Interviewer: The target is acetolactate synthase, with this sequence: MKLAAALVLAATPALAIDVPSGQPVDLQEVLVDEIGAETWLRFRFTAPQIARDGGHIGHAQAGPDMAFLCDTLVIPYMAQYALAGDMIVISLADRVTEFGAVDPDATQFFEAFRVNGDTCIWEAL

The starting nanobody, numbered sequentially, is: EVQLVESGGGLVQTGDSLRLSCAASGSILRNAISAWFRQAPGKQRELVARVIPDGSTEYADFAKVRFTISRDTAKQTVYLQMSSLRPEDTAVYYCAVRWDGLPYWGQGTQVTVSS

The two are predicted to dock like this:
């Protein structure tokens, strides 16, 4: 069992985030997670419009939104707070969710990126 | 905690079909990226196919015509249907899932395609 150190780095700048789909997204939390020898940074967002009921944003639109968030929000956030990480995980959920908890009613999308300098490189898994 | 168990591999002949199965513990696949990877001896592991939570699929070029990924969220099982198998498809095939931002891998199942 791995302990996720819950270092709440939440300076909560309520930034207006203009993603390519135009959907509203809000940052829920940022987690620093140690997975083996790697440091993983988890940027967890809410995005109500991805909901299976009542939403209209699927992964085809949400995927590019997550890539955009990596390049335009995550990279500057890491520089501002002097964070380093081997892997960036960006998640969207249609409601607030607890990390690690199964919520069968929630819709969630995830994408993972490796950092190469100041660029996010998409990982297929 | 999440565990993936592959099955369905084996020795087959060129031109045969084979269906791989991957059973996931827990009710996770609805919100997961599910994928098959393969690794041939001396080569790097490569993506074969993935299915994302909304059901969309992506395939490596070598797999686009001959392989189909699918999932059954009621049974929590991911499938890879392989047809027209060739000796170059010989590899260990791995099921992989990313759920809630974490990657999980199965143990792998050997597929061997003889001439």
């Amino acid at each position: 069992m791995k302990l996720a150190a819950a270092l709440v780095l939440a300076a909560t700048p309520a930034l207006a985030i203009d993603v390519p789909s135009g959907q509203p997204v809000d940052l829920q939390e940022v987690l620093v997670d140690e997975i083996g020898a790697e440091t993983w940074l988890r940027f967890r967002f809410t995005a109500p419009q991805i909901a299976r009921d009542g939403g209209h944003i699927g992964h085809a639109q949400a995927g590019p939104d997550m890539a955009f968030l990596c390049d335009t929000l995550v990279i500057p956030y890491m520089a501002q707070y002097a964070l380093a990480g081997d892997m960036i995980v960006i998640s969207l959920a249609d409601r607030v969710t607890e990390f690690g908890a199964v919520d069968p009613d929630a819709t969630q999308f995830f994408e993972a990126f490796r950092v190469n300098g100041d660029t996010c490189i998409w990982e297929a898994l | 905690e999440v565990q993936l168990v592959e099955s369905g591999g084996g020795l087959v002949q060129t031109g045969d079909s084979l269906r791989l199965s991957c059973a996931a513990s827990g009710s996770i696949l609805r919100n997961a990226i599910s994928a098959w990877f393969r690794q041939a001896p001396g080569k790097q592991r490569e993506l074969v196919a993935r299915v994302i939570p909304d059901g969309s699929t992506e395939y490596a070029d070598f797999a686009k015509v001959r392989f189909t990924i699918s999932r059954d969220t009621a049974k929590q099982t991911v499938y890879l249907q392989m047809s027209s198998l060739r000796p170059e498809d010989t590899a260990v095939y791995y099921c992989a899932v990313r759920w809630d931002g974490l990657p999980y891998w199965g143990q792998g199942t050997q597929v061997t395609v003889s001439s």

Designer: All structures and outcomes here are computed predictions, plausible but never checked by measurement.

Interviewer: The first round is I52V, in the binder's CDR2. Which way does binding move?

Designer: Downward, by prediction. Valine still rests against the target's H59, as isoleucine does, but elsewhere the binder's D100 loses target F110. The shorter side chain may fill the space less well. The starting design remains the template, our best so far.

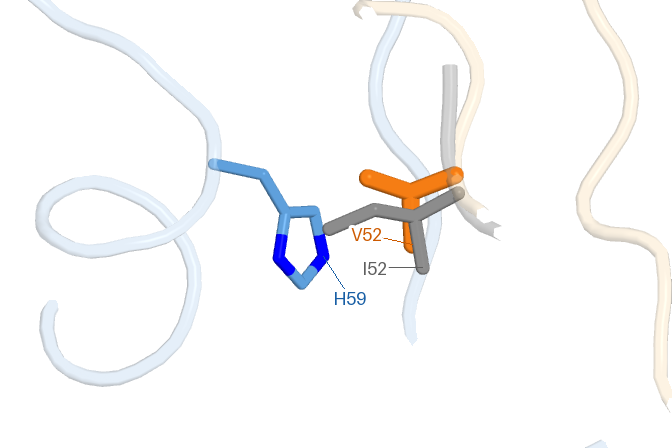
I52V beside target H59, with the old side chain gray, the new one orange and target residues blue. Only one of the repeated predictions is pictured each time, with dashes for its possible hydrogen bonds; a bond that most other predictions lack is treated as absent in the text.

Interviewer: What does P103T, in CDR3, do to the strength of the complex?

Designer: It is predicted to weaken it. Proline lies against W40 on a target strand, and with threonine the binder has no reliable placement. Proline's ring may both cover the tryptophan and stiffen the loop.

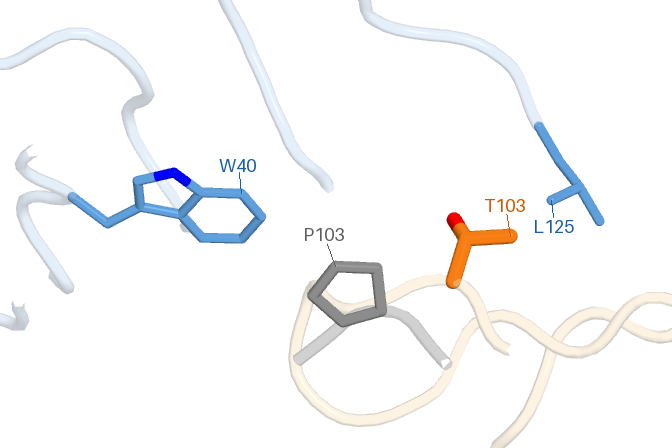
P103T with target W40 and L125.

Interviewer: What's the verdict on D54V, in CDR2?

Designer: Very unfavourable, with much weaker predicted binding. The aspartate hydrogen-bonds to the backbone of target H59 and nestles against H59 and F109. Valine's side chain cannot form that bond, which may be why no dependable pose emerges.

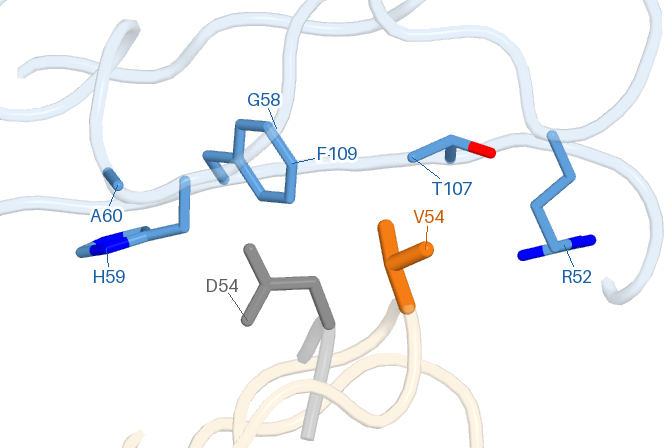
D54V with target residues including H59 and F109.

Interviewer: How would you describe the impact of D54E?

Designer: Strongly negative, most likely, and again the pose is uncertain. Glutamate keeps the charge but adds a carbon, so I infer that the site by target H59 needs aspartate's short reach.

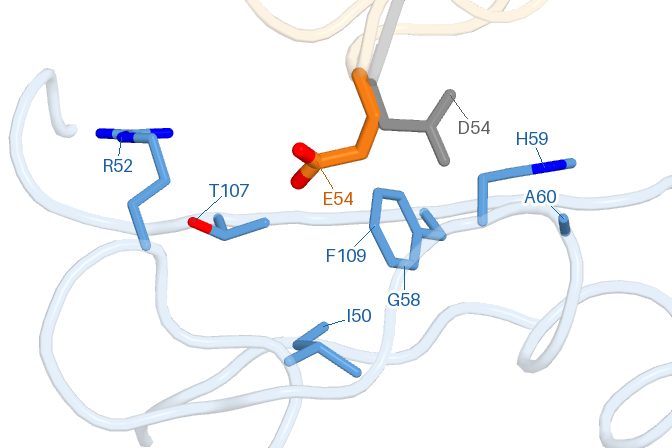
D54E with target residues including G58, H59 and F109.

Interviewer: In which direction do R50A in CDR2 and L102Y in CDR3 together take binding?

Designer: Downward, in the model, with no trustworthy pose. In the template, R50 forms a salt bridge with target E111, touches W122 and hydrogen-bonds to the A124 backbone, while L102 leans on target R42. Alanine removes a long charged arm and tyrosine adds bulk, but their effects can't be separated.

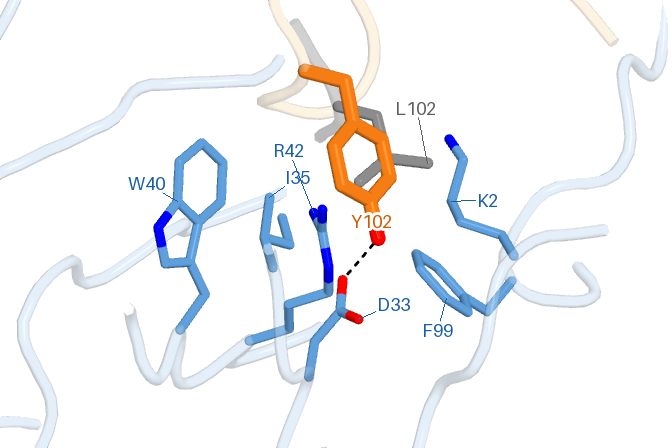
L102Y with target residues including I35, W40 and R42.

Interviewer: What does I33W, in CDR1, do to the complex?

Designer: Nothing notable to its predicted strength. Isoleucine only grazes the target, whereas tryptophan presses on target H59, F109 and F110, and the binder shifts. Its R98 gains target F110, but its R30 loses packing against target R52, and its N31 trades backbone bonds with target A106 and Q108 for one with P104. Gains and losses seem to cancel, and the template stays.

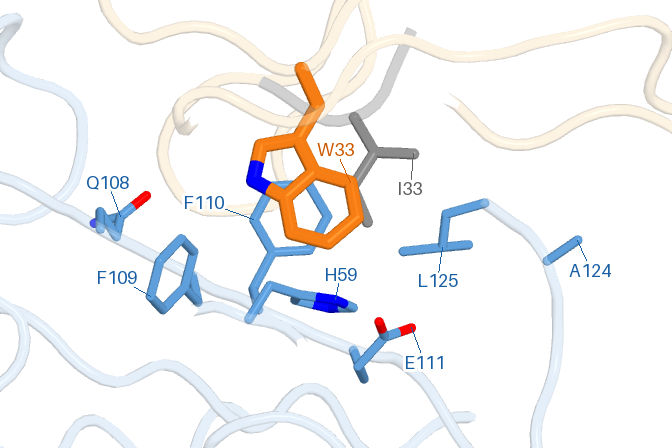
I33W with target residues including H59, F109 and F110.

Interviewer: And the verdict on N31K in CDR1 with I52S?

Designer: Predicted binding is far weaker, and the placement unresolved. The binder's N31 hydrogen-bonds to target R52 and the backbones of A106 and Q108. Lysine could disrupt that network and brings positive charge near an arginine, while serine offers target H59 less surface than isoleucine. Either could be responsible.

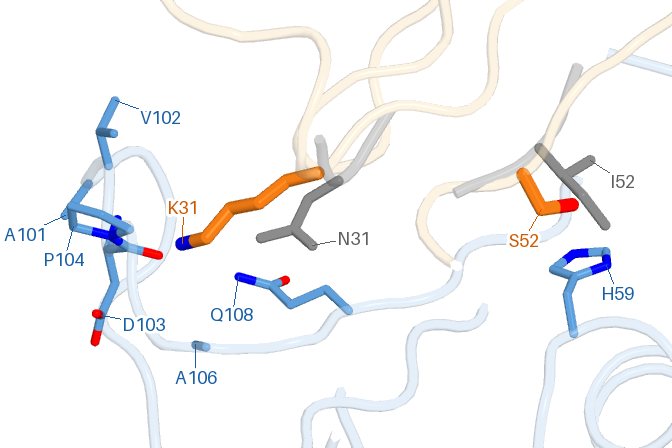
N31K and I52S with target residues including H59, A106 and Q108.

Interviewer: What is the impact of I52Y?

Designer: Positive, most likely, and this becomes the template. Tyrosine keeps the contact with target H59, and its broad ring may suit histidine better. The binder's R50 gives up target E111, W122 and A124 for a hydrogen bond to the L125 backbone. Its R98 gains one to the target's E123 backbone, and its D100 backbone gains one to target R42. The benefit may lie partly in that rearrangement.

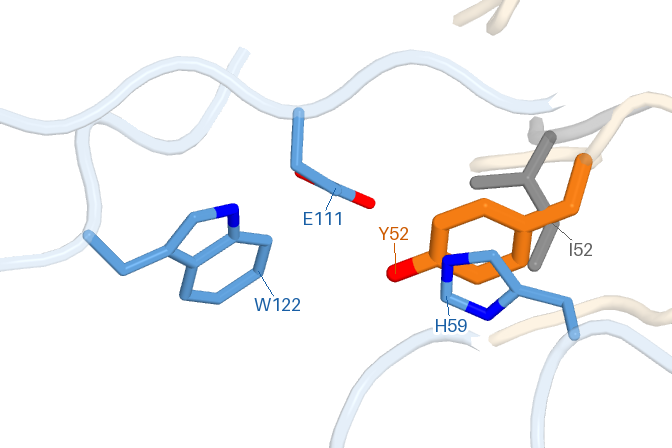
I52Y with target H59, E111 and W122.

Interviewer: Which way does binding go with D54F?

Designer: Sharply downward, by prediction. Aspartate now fits against target G58 as well as H59 and F109, keeping its hydrogen bond. Phenylalanine is bulky and nonpolar, and despite the aromatic neighbours it yields no convincing pose.

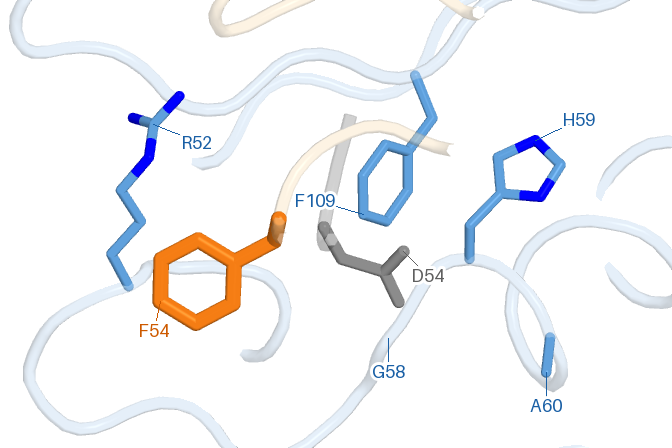
D54F with target residues including G58, H59 and F109.

Interviewer: What does D100N, in CDR3, do to the strength of the complex?

Designer: Little, the model suggests, so it isn't kept. Both residues touch target F99 and bond to target R42 through their own backbone. That bond needs no side-chain charge, which may explain the tolerance.

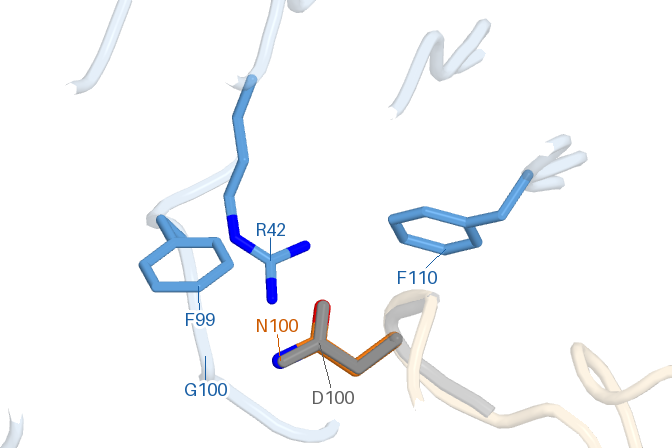
D100N with target R42, F99, G100 and F110.

Interviewer: What's the verdict on N31R with D54Y?

Designer: Very unfavourable for predicted binding, with no settled pose. Two small hydrogen-bonding residues give way to large ones, threatening the links to target R52, A106 and Q108 on one side and H59 on the other. The earlier replacements of D54 make tyrosine suspect, but arginine may contribute too.

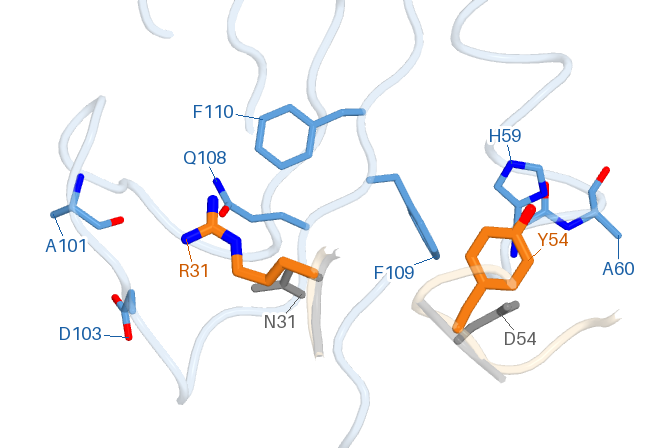
D54Y and N31R laid onto the template's pose, with target residues including H59, Q108 and F109.

Interviewer: How would you describe the impact of D54G?

Designer: Strongly negative, most likely. Glycine has no lasting contact where aspartate held target G58, H59 and F109, and a new touch between binder A96 and target L125 doesn't compensate. Avoiding bulk seems insufficient, since the aspartate itself appears to matter.

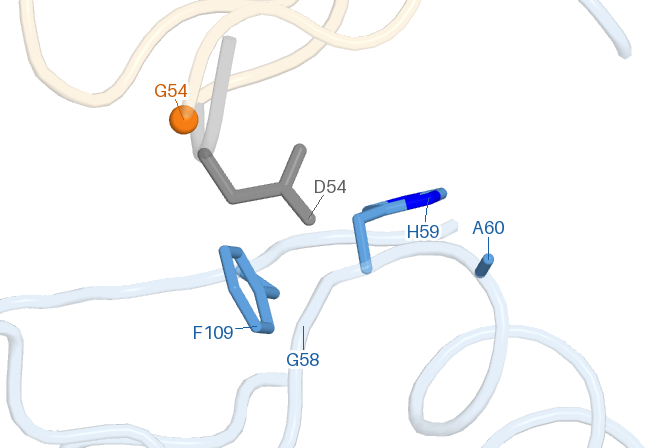
D54G with target G58, H59, A60 and F109.

Interviewer: In which direction does L102W move binding?

Designer: Upward, by prediction, making it the new template. Leucine at this point sits against target I35 and W40. Tryptophan keeps both and also reaches target K2. Its large ring system plausibly covers more of this hydrophobic patch on the strands.

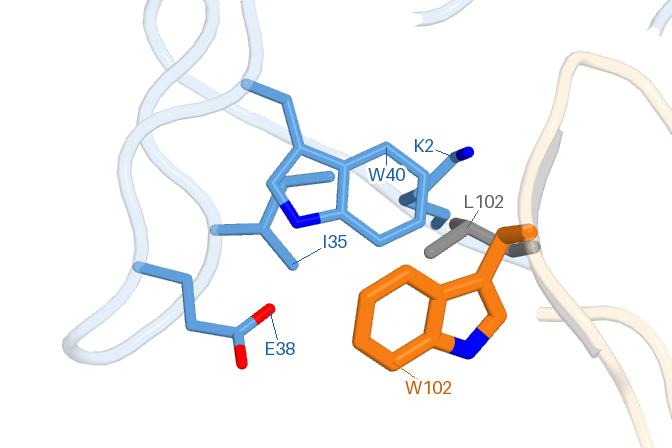
L102W with target K2, I35, E38 and W40.

Interviewer: What do R98V and D100N, both in CDR3, do to the complex?

Designer: They are expected to weaken it greatly, leaving the pose in doubt. The binder's R98 hydrogen-bonds to the target's E123 backbone and lies along L125, while valine is short and has no side-chain donor. D100N alone was neutral on the previous template, so I suspect the loss of arginine.

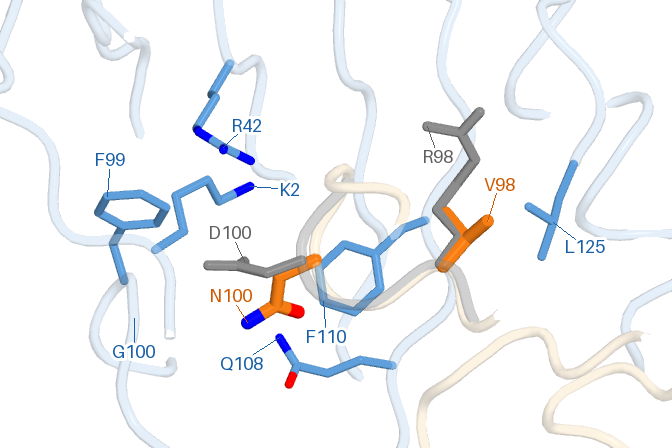
D100N and R98V laid onto the template's pose, with target residues including R42, F99 and L125.

Interviewer: What's the verdict on N31L with W99F, in CDR1 and CDR3?

Designer: Much weaker binding is predicted. Leucine merely brushes the target, losing asparagine's hydrogen bonds to R52, A106 and Q108, and the binder's R30 stops packing against target R52. Phenylalanine retains tryptophan's contact with target V102. That points toward position 31, though neither replacement is tested alone.

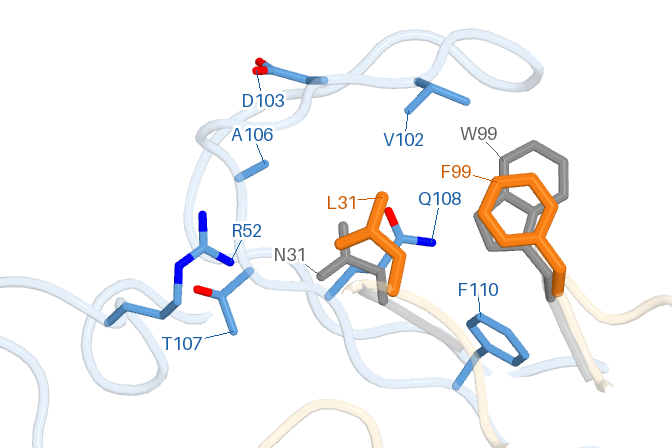
N31L and W99F with target residues including R52, V102, A106 and Q108.

Interviewer: What is the impact of I33T with D100N?

Designer: Positive, most likely, and both enter the template. Threonine touches target L125 just as isoleucine does. Asparagine keeps the backbone bond to target R42 and the contact with F99, and adds F110. An uncharged residue might suit those phenylalanines, but D100N alone was neutral earlier, so the credit goes to the pair.

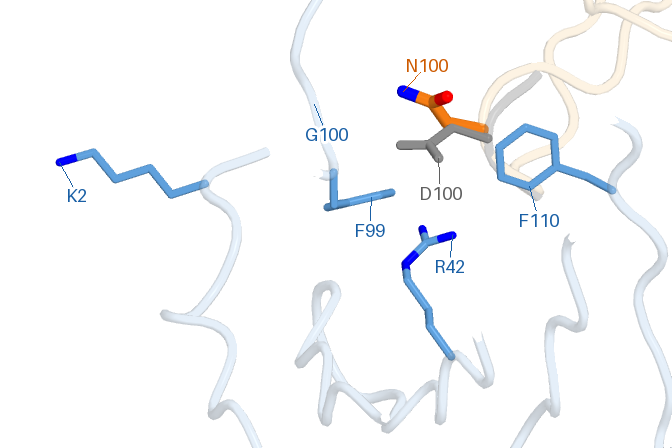
D100N with target residues including R42, F99 and F110.

Interviewer: Which way does binding move with D54G and W102R?

Designer: Downward, in the model. Glycine again gives up target G58, H59 and F109, and arginine keeps target W40 but loses I35, perhaps covering the patch less well than tryptophan. The drop is milder than for D54G alone, but the template differs, so that doesn't show arginine helps.

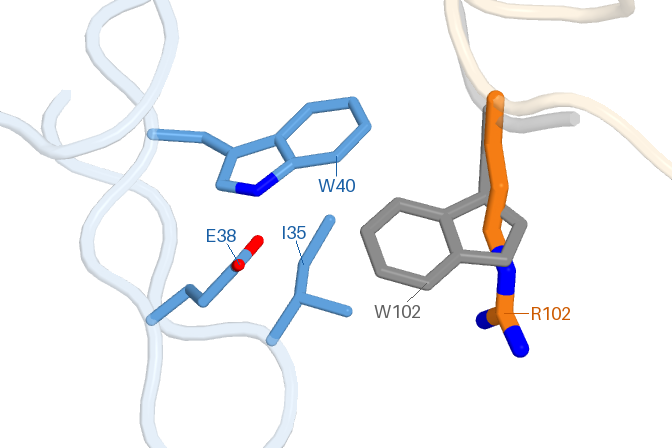
W102R with target I35, E38 and W40.

Interviewer: What does S34G, in CDR1, do to the strength of the complex?

Designer: Nothing notable is predicted, and serine stays. It only skims target L125 and glycine makes no persistent contact, so there seems little to lose.

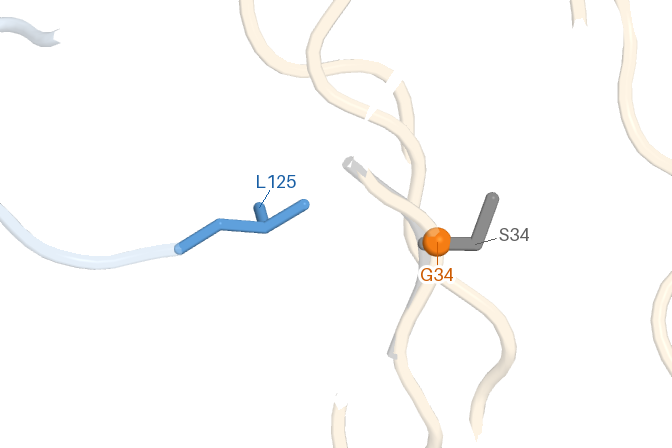
S34G with target L125.

Interviewer: What's the verdict on the binder replacement Y52R?

Designer: Very unfavourable, with far weaker predicted binding. Arginine still touches target H59 and even forms a salt bridge with E111. However, binder T33 and A35 both lose target L125, and binder D54 loses target G58. The ion pair apparently doesn't make up for the looser fit.

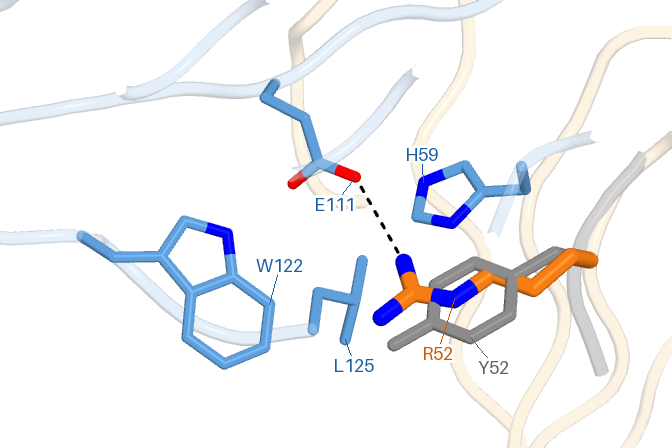
Y52R with target H59, E111, W122 and L125.

Interviewer: Which design comes out best overall?

Designer: The one carrying I33T, I52Y, D100N and L102W. It is predicted to bind far better than the start, with a confidently modelled interface. Its sequence is: EVQLVESGGGLVQTGDSLRLSCAASGSILRNATSAWFRQAPGKQRELVARVYPDGSTEYADFAKVRFTISRDTAKQTVYLQMSSLRPEDTAVYYCAVRWNGWPYWGQGTQVTVSS

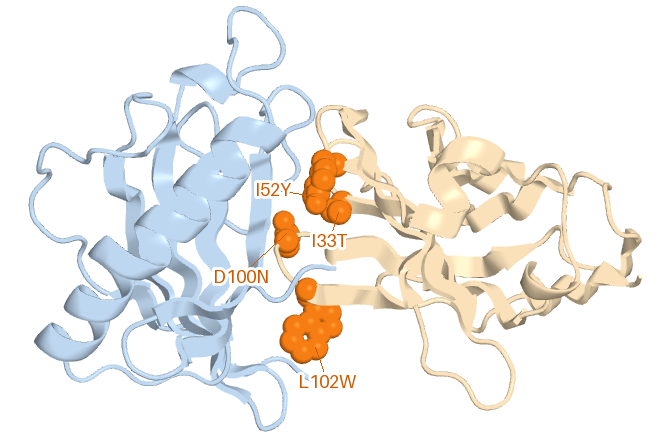
The whole final complex, with the target pale blue, the binder pale orange and side chains that differ from the start as orange spheres.

Interviewer: So what does this target want from a binder?

Designer: The predictions favor short polar residues at two sites. The clearest is binder D54, bonded to the target's H59 backbone, where every replacement does worse. The other is binder N31, bonded to target R52, A106 and Q108, though its replacements all come in pairs.

They favor large aromatics at two more: binder Y52 against target H59, and binder W102 over target I35 and W40. Binder R98 seems worth keeping for its bond to the target's E123 backbone, and it joins T33, A35, F37, R50 and A96 around target L125. Proline is preferred to threonine at binder 103. Positions 33, 34 and 100 are more forgiving, with T33 and N100 favored together.

Avoid lengthening or removing the side chain at binder 54, shrinking the one at 52, or trading close packing for a salt bridge to target E111.